The binder covers a surface of the target, a DUF3599 family protein from Bacillales, made mostly of β-strands and mixing hydrophobic side chains with lysines and acids.

Target sequence: MITLYQDCIIIYEIGRDGYGKPIKKNEQFIKCRVKEKYQLVKDKSAKEVVSQLEIIISPDVDVKVDDKVEYEGLEYTIISLKITRNTIGEVVKKVIFV

Starting minibinder: SYYYELPDKLLAKVKEILKKARGKKIGPVGVIGEGKDSTYNWKLEQLGKNKYRVIFTDVKRPNLKYIITVIYDEKNDKIDPLPIIRQEIQ

Backbone model:
Amino acid sequence: MITLYQDCIIIYEIGRDGYGKPIKKNEQFIKCRVKEKYQLVKDKSAKEVVSQLEIIISPDVDVKVDDKVEYEGLEYTIISLKITRNTIGEVVKKVIFV
Amino acid sequence: SYYYELPDKLLAKVKEILKKARGKKIGPVGVIGEGKDSTYNWKLEQLGKNKYRVIFTDVKRPNLKYIITVIYDEKNDKIDPLPIIRQEIQ
Repeated sequence: MITLYQDCIIIYEIGRDGYGKPIKKNEQFIKCRVKEKYQLVKDKSAKEVVSQLEIIISPDVDVKVDDKVEYEGLEYTIISLKITRNTIGEVVKKVIFV
Repeated sequence: SYYYELPDKLLAKVKEILKKARGKKIGPVGVIGEGKDSTYNWKLEQLGKNKYRVIFTDVKRPNLKYIITVIYDEKNDKIDPLPIIRQEIQ
């Protein structure tokens, strides 16, 4: 079990009206573990980009590519996700790259 | 920072609300309590046997809600919270 004792906020919008404006904005307050390291990851277009942070979160946290993350007062866009499963297929770890 | 400390304060309020609702019997699953303090109007919903949700609506900013869902073991007085959601109607 990884202890998650840092804080961050997952930010996403829900719904669009007839003019394209978001109806609701959600901020999800989560515990996490942040590693400050540069690494090459592939974005949603399969292009290699450099991520600045590796953020380990609980498998119970819902998150997707292009959601925002606020960490230590700075906002980042989620480039990619890594999901780890156990031998019976349960998600046991999620990692965000930003 | 104050922004990251708010979830702990809200969870403490949820614990108080659940303790006061303990043993209370009202109709089927759904809203089983409500109240108000100087900062929030709140509603307590039962979602399942051990699953509860408290929604705090800011008294001064009613477009702003905090949604806290917990697994509450009433026998052992233990709370297992999901991440707190701050929702703003645009």

The binder's fifth strand and tail, residues 83 to 90, run along target I23 to I30, while its first helix lies by target D7, I9, F29 and E70. Every structure and every effect on binding here comes from computation, not experiment. Each trial makes replacements in the incumbent, the best design up to that point.

## Trial 1

Q: Binder Y4 rests on target D7, C8 and I9 and hydrogen-bonds to the E70 backbone. Binder R86 lies against target F29 and forms a salt bridge with E27. Do Y4L and R86E make the binder stick better?

A: No, predicted binding is far worse, and no reliable complex emerges. Leucine lacks tyrosine's hydroxyl, and glutamate would face an acid, so either could be responsible.

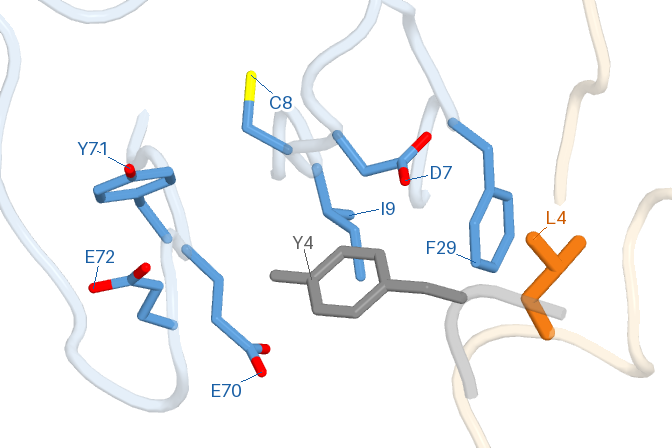
Y4L near target D7, C8, I9 and E70, with the old side chain gray, the new one orange and target residues blue. Throughout, dashed lines are the polar contacts of just the one model drawn; only those that persist from model to model count as bonds in the text.

## Trial 2

Q: Binder I84 makes a backbone hydrogen bond with target F29. Binder Q90 makes one with target I23 and lies along P22 to K24. What is the expected outcome of I84M and Q90P?

A: Probably unchanged binding, so the incumbent stays. M84 keeps its backbone bond and adds contact with F29. P90, which has no amide hydrogen, loses its bond and only grazes the target. A gain may be offsetting a loss.

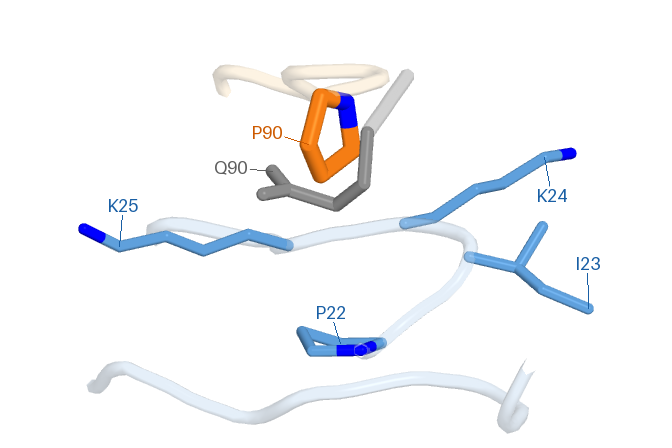
Q90P beside target P22, I23 and K24.

## Trial 3

Q: Binder Y3 touches target I9 and F29 and hydrogen-bonds to E27, while binder E88 bonds to K25 through the backbone. How do Y3K and E88A change binding?

A: They leave predicted binding about as is, and neither is kept. K3 retains the hydrophobic contacts and forms salt bridges with target E27 and E70, and binder I85 picks up Q28. A88 preserves the backbone bond, suggesting that the glutamate side chain is dispensable.

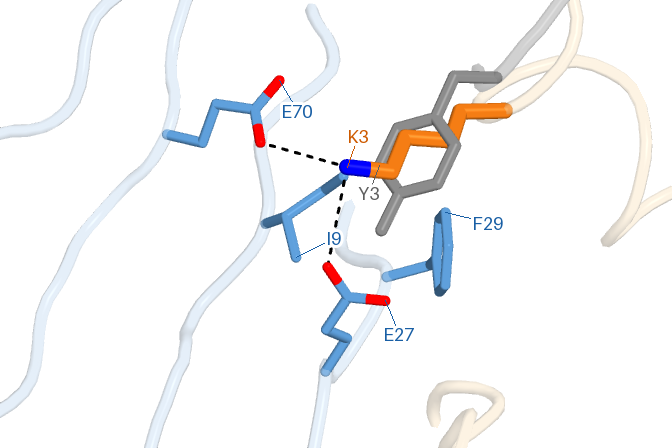
Y3K among target I9, E27, F29 and E70.

## Trial 4

Q: Binder Y4 covers target D7 to I9, and binder Q87 lies against target K24 and hydrogen-bonds to N26. Is binding lower or higher after Y4E and Q87F?

A: Far lower in the prediction, which finds no convincing arrangement. Glutamate would bring negative charge near target D7, and phenylalanine's side chain cannot hydrogen-bond to N26. Their effects cannot be separated.

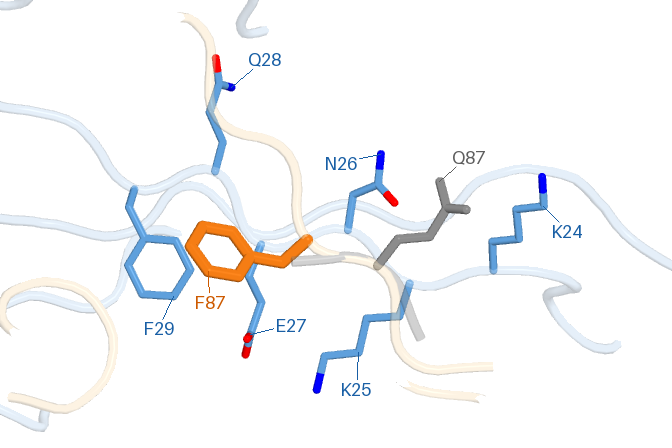
Q87F near target K24 and N26.

## Trial 5

Q: Binder I85 leans on target N26, and binder E88 pairs with the K25 backbone. Do I85V and E88P strengthen binding?

A: No, computed binding is much worse, with no dependable placement of the binder. Proline is the likelier cause, since it removes an amide hydrogen within a paired strand, but the smaller valine may contribute.

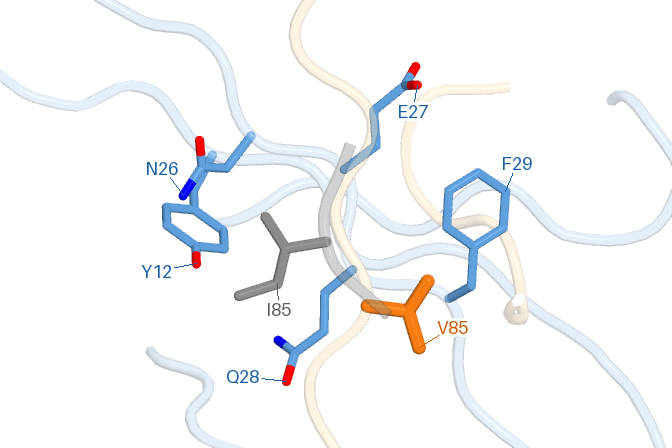
I85V near target N26 and Q28.

## Trial 6

Q: Binder I89 touches target K24, and binder Q90 lies along P22 to K24. What should we expect from I89E and Q90M?

A: Probably improved binding, and this design becomes the incumbent. M90 keeps the backbone bond to target I23 and extends its contacts to K25, while E89 only brushes I23 and K24. Methionine may suit the nonpolar stems of the lysines, though neither replacement is tested alone.

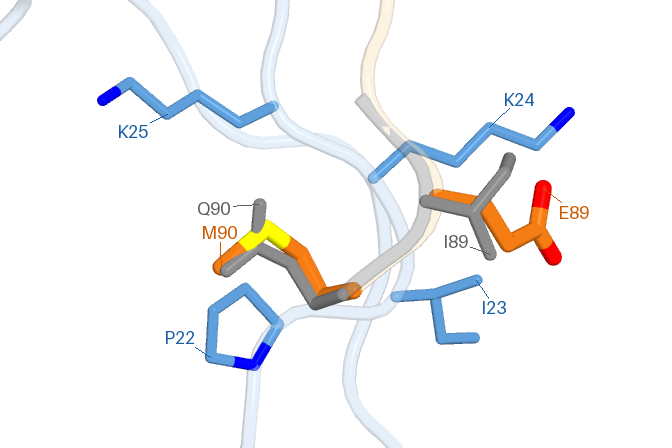
Q90M and I89E beside target P22 to K25.

## Trial 7

Q: Binder Q87 sits against target K24 and hydrogen-bonds to N26. What does Q87K do to binding?

A: It erodes predicted binding severely, leaving no trustworthy complex. This lone replacement shows that the position is sensitive. Lysine would put positive charge beside target K24 and may be unable to reproduce the amide's bond to N26.

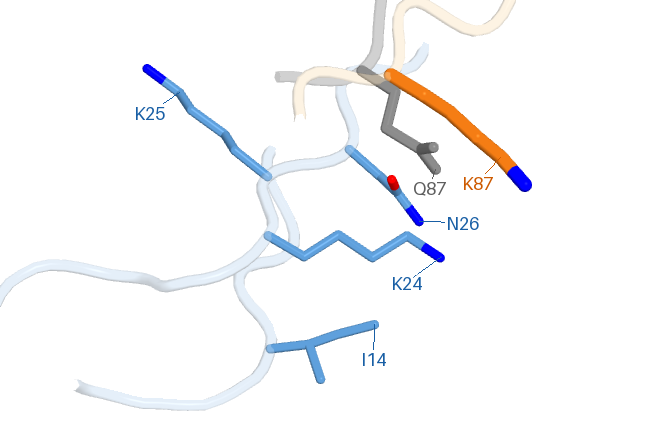
Q87K near target I14, K24 and N26.

## Trial 8

Q: Binder P7 touches target F29, and binder I85 touches N26 and Q28. Does binding fall or rise with P7F and I85L?

A: It is predicted to fall sharply, and the binder's position becomes uncertain. Phenylalanine might crowd F29, or leucine might suit the strand less well than β-branched isoleucine.

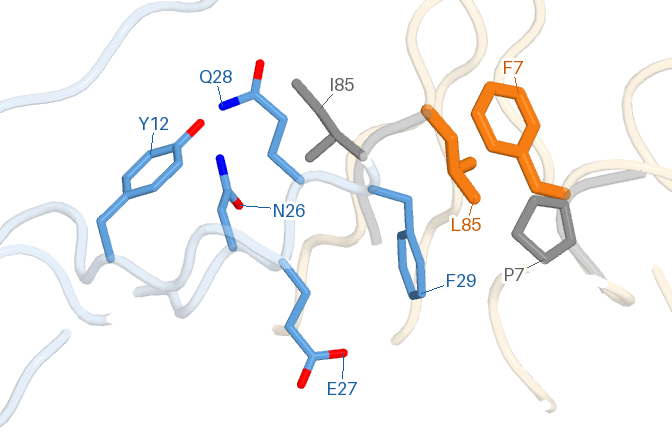
I85L and P7F with target N26, Q28 and F29.

## Trial 9

Q: Binder G23, in a loop, has no lasting contact with the target, while binder M90 spans target P22 to K25. Do G23K and M90Q help the binder hold on?

A: No, modelled binding is far worse, without a credible docked structure. Glutamine at 90 is compatible with the starting complex, so its return is an incomplete explanation. Losing glycine might strain the binder's loop.

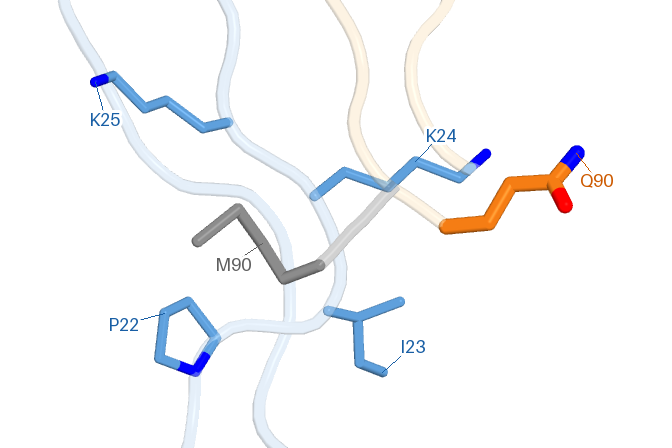
M90Q beside target P22 to K25.

## Trial 10

Q: Binder Y2 makes no steady target contact, and binder Q87 meets target K24 and N26. What is the likely result of Y2F and Q87E?

A: Probably diminished binding. F2 stays off the interface, while E87 keeps the hydrogen bond to N26 and adds a salt bridge with K24. These contacts do not explain the decline, but they show that a new charge pair is no guarantee of a better prediction.

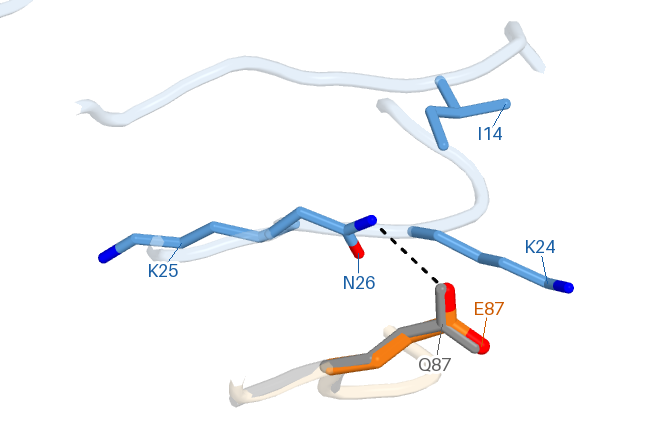
Q87E near target K24 and N26.

## Trial 11

Q: In the incumbent, binder Y3 rests against target F29. How does Y3R affect binding?

A: It boosts predicted binding and gives a new incumbent. R3 lies against target I9 and forms salt bridges with E27 and E70. Lysine reaches the same acids in trial 3 without a net gain, so arginine's broad guanidinium group may matter beyond its charge.

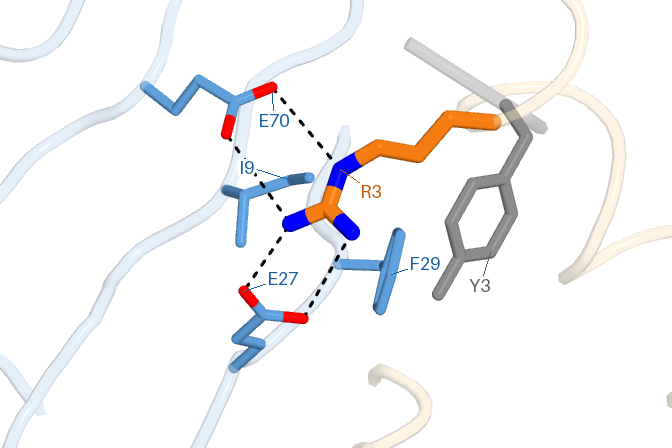
Y3R among target I9, E27, F29 and E70.

## Trial 12

Q: Binder E88 makes a backbone hydrogen bond with target K25. Is binding weaker or stronger after E88R?

A: Weaker, by prediction. The backbone bond survives, but R88 brings positive charge close to K25, and binder Y4 loses its bond to the target E70 backbone. Repulsion is a plausible cause, consistent with neutral alanine being tolerated in trial 3.

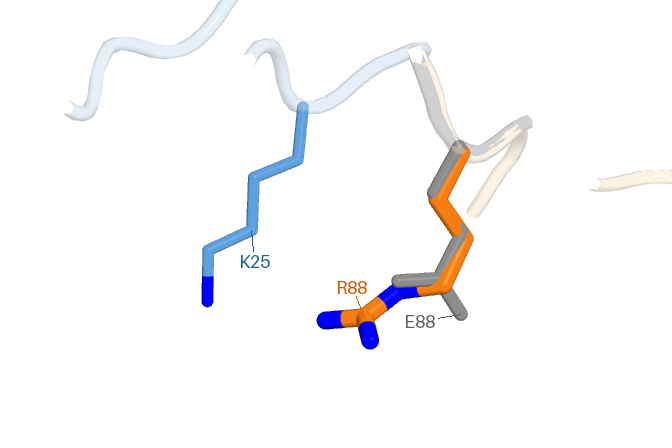
E88R beside target K25.

## Trial 13

Q: Binder R3 touches target I9 and bridges to E27 and E70, while binder I85 contacts N26 and Q28. Do R3K and I85M improve the grip?

A: No, predicted binding is worse. K3 keeps the salt bridges and adds F29, and M85 touches the same residues as isoleucine, but binder Q87 loses its packing against N26. Lysine may be a poorer fit than arginine, or methionine may loosen the strand.

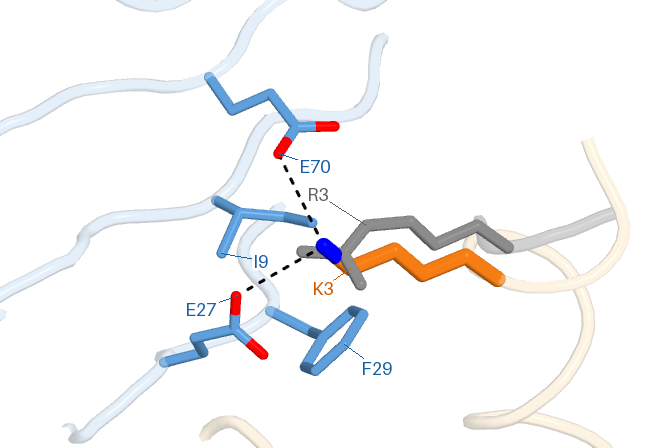
R3K among target I9, E27, F29 and E70.

## Trial 14

Q: Binder D8, in the first helix, has no persistent target contact, and binder E89 only skims target I23. What outcome is expected for D8E and E89I?

A: Probably much diminished binding, with no well-defined complex. The old contacts offer little explanation, especially as isoleucine occupies position 89 in the starting design.

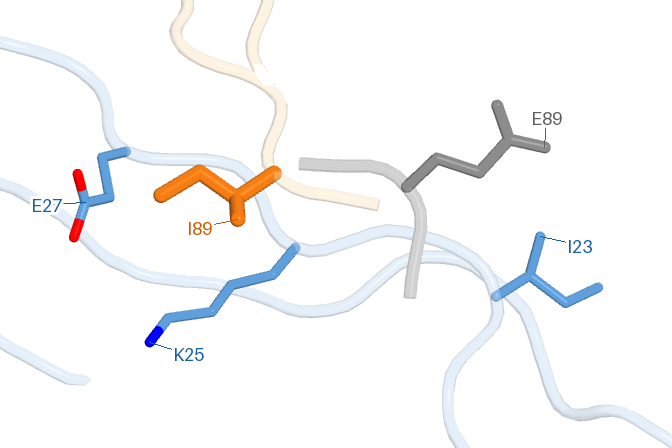
E89I near target I23 and K25.

## Trial 15

Q: Binder E89 has only a glancing contact with target I23. How does E89K alter binding?

A: Predicted binding stays about as it is, and the incumbent stands. K89 brushes target I23 and K24, and binder R3 gains packing against E70. Tolerance of a charge reversal suggests that position 89 is not serving as a charge partner.

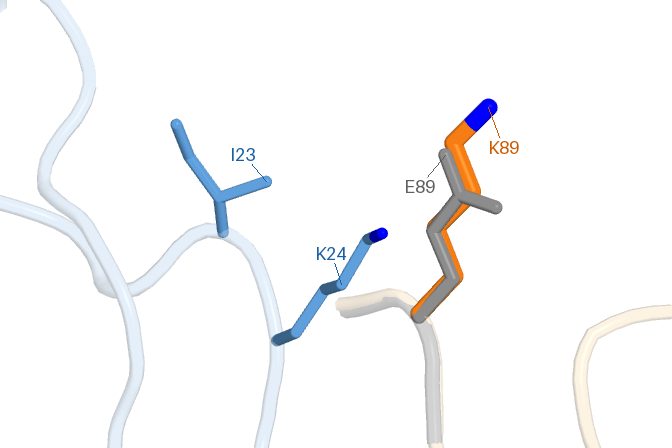
E89K near target I23 and K24.

## Trial 16

Q: Binder P7 touches target F29, and binder P83 rests on Q28 and I30. Is binding lower or higher after P7L and P83V?

A: Higher in the prediction, and both replacements are kept. L7 stays on F29, while V83 only grazes Q28. Binder R3, Y4 and I84 all gain contact with F29, although R3 gives up I9 and its bridge to E27, and Y4 leaves C8. Removing the prolines may let helix and strand close around F29, but neither replacement can be credited alone.

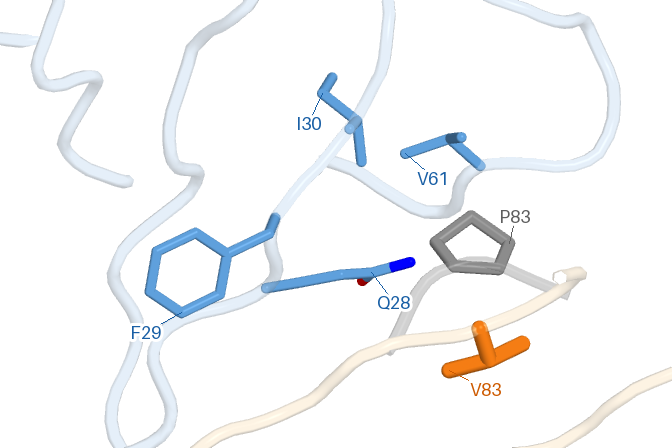
P83V near target Q28, F29 and I30.

## What the target wants

The best design carries Y3R, P7L, P83V, I89E and Q90M. Its interface is modelled with confidence, and its predicted binding is far better than that of the start.

Final sequence: SYRYELLDKLLAKVKEILKKARGKKIGPVGVIGEGKDSTYNWKLEQLGKNKYRVIFTDVKRPNLKYIITVIYDEKNDKIDPLVIIRQEEM

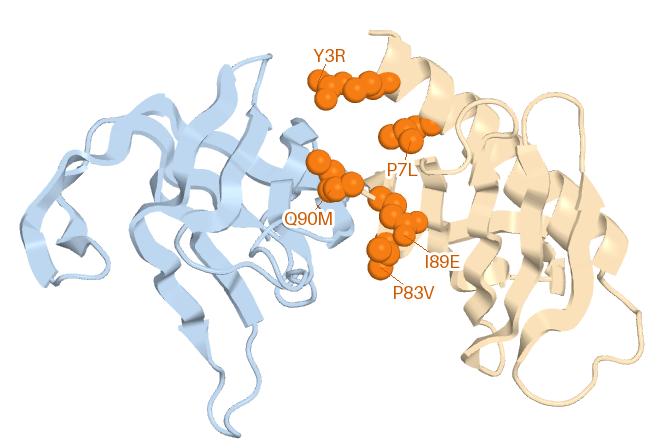
The final complex, with the target pale blue, the binder pale orange and side chains that differ from the start as orange spheres.

The predictions favor a binder strand whose positions 84, 86, 88 and 90 make backbone hydrogen bonds with target F29, E27, K25 and I23. They also favor surrounding target F29 with binder R3, Y4, L7 and I84, and meeting the target's acids with arginines, R3 at E70 and R86 at E27. Binder position 87 does best as a neutral glutamine bonding to target N26, and methionine at 90 appears to suit target P22 to K24. Position 89 accepts either charge.

The clearest things to avoid are lysine at binder 87 and arginine at 88, each close to a target lysine. The predictions also favor keeping binder Y4, I85 and R86 and avoiding proline at 88, though that evidence comes only from paired replacements.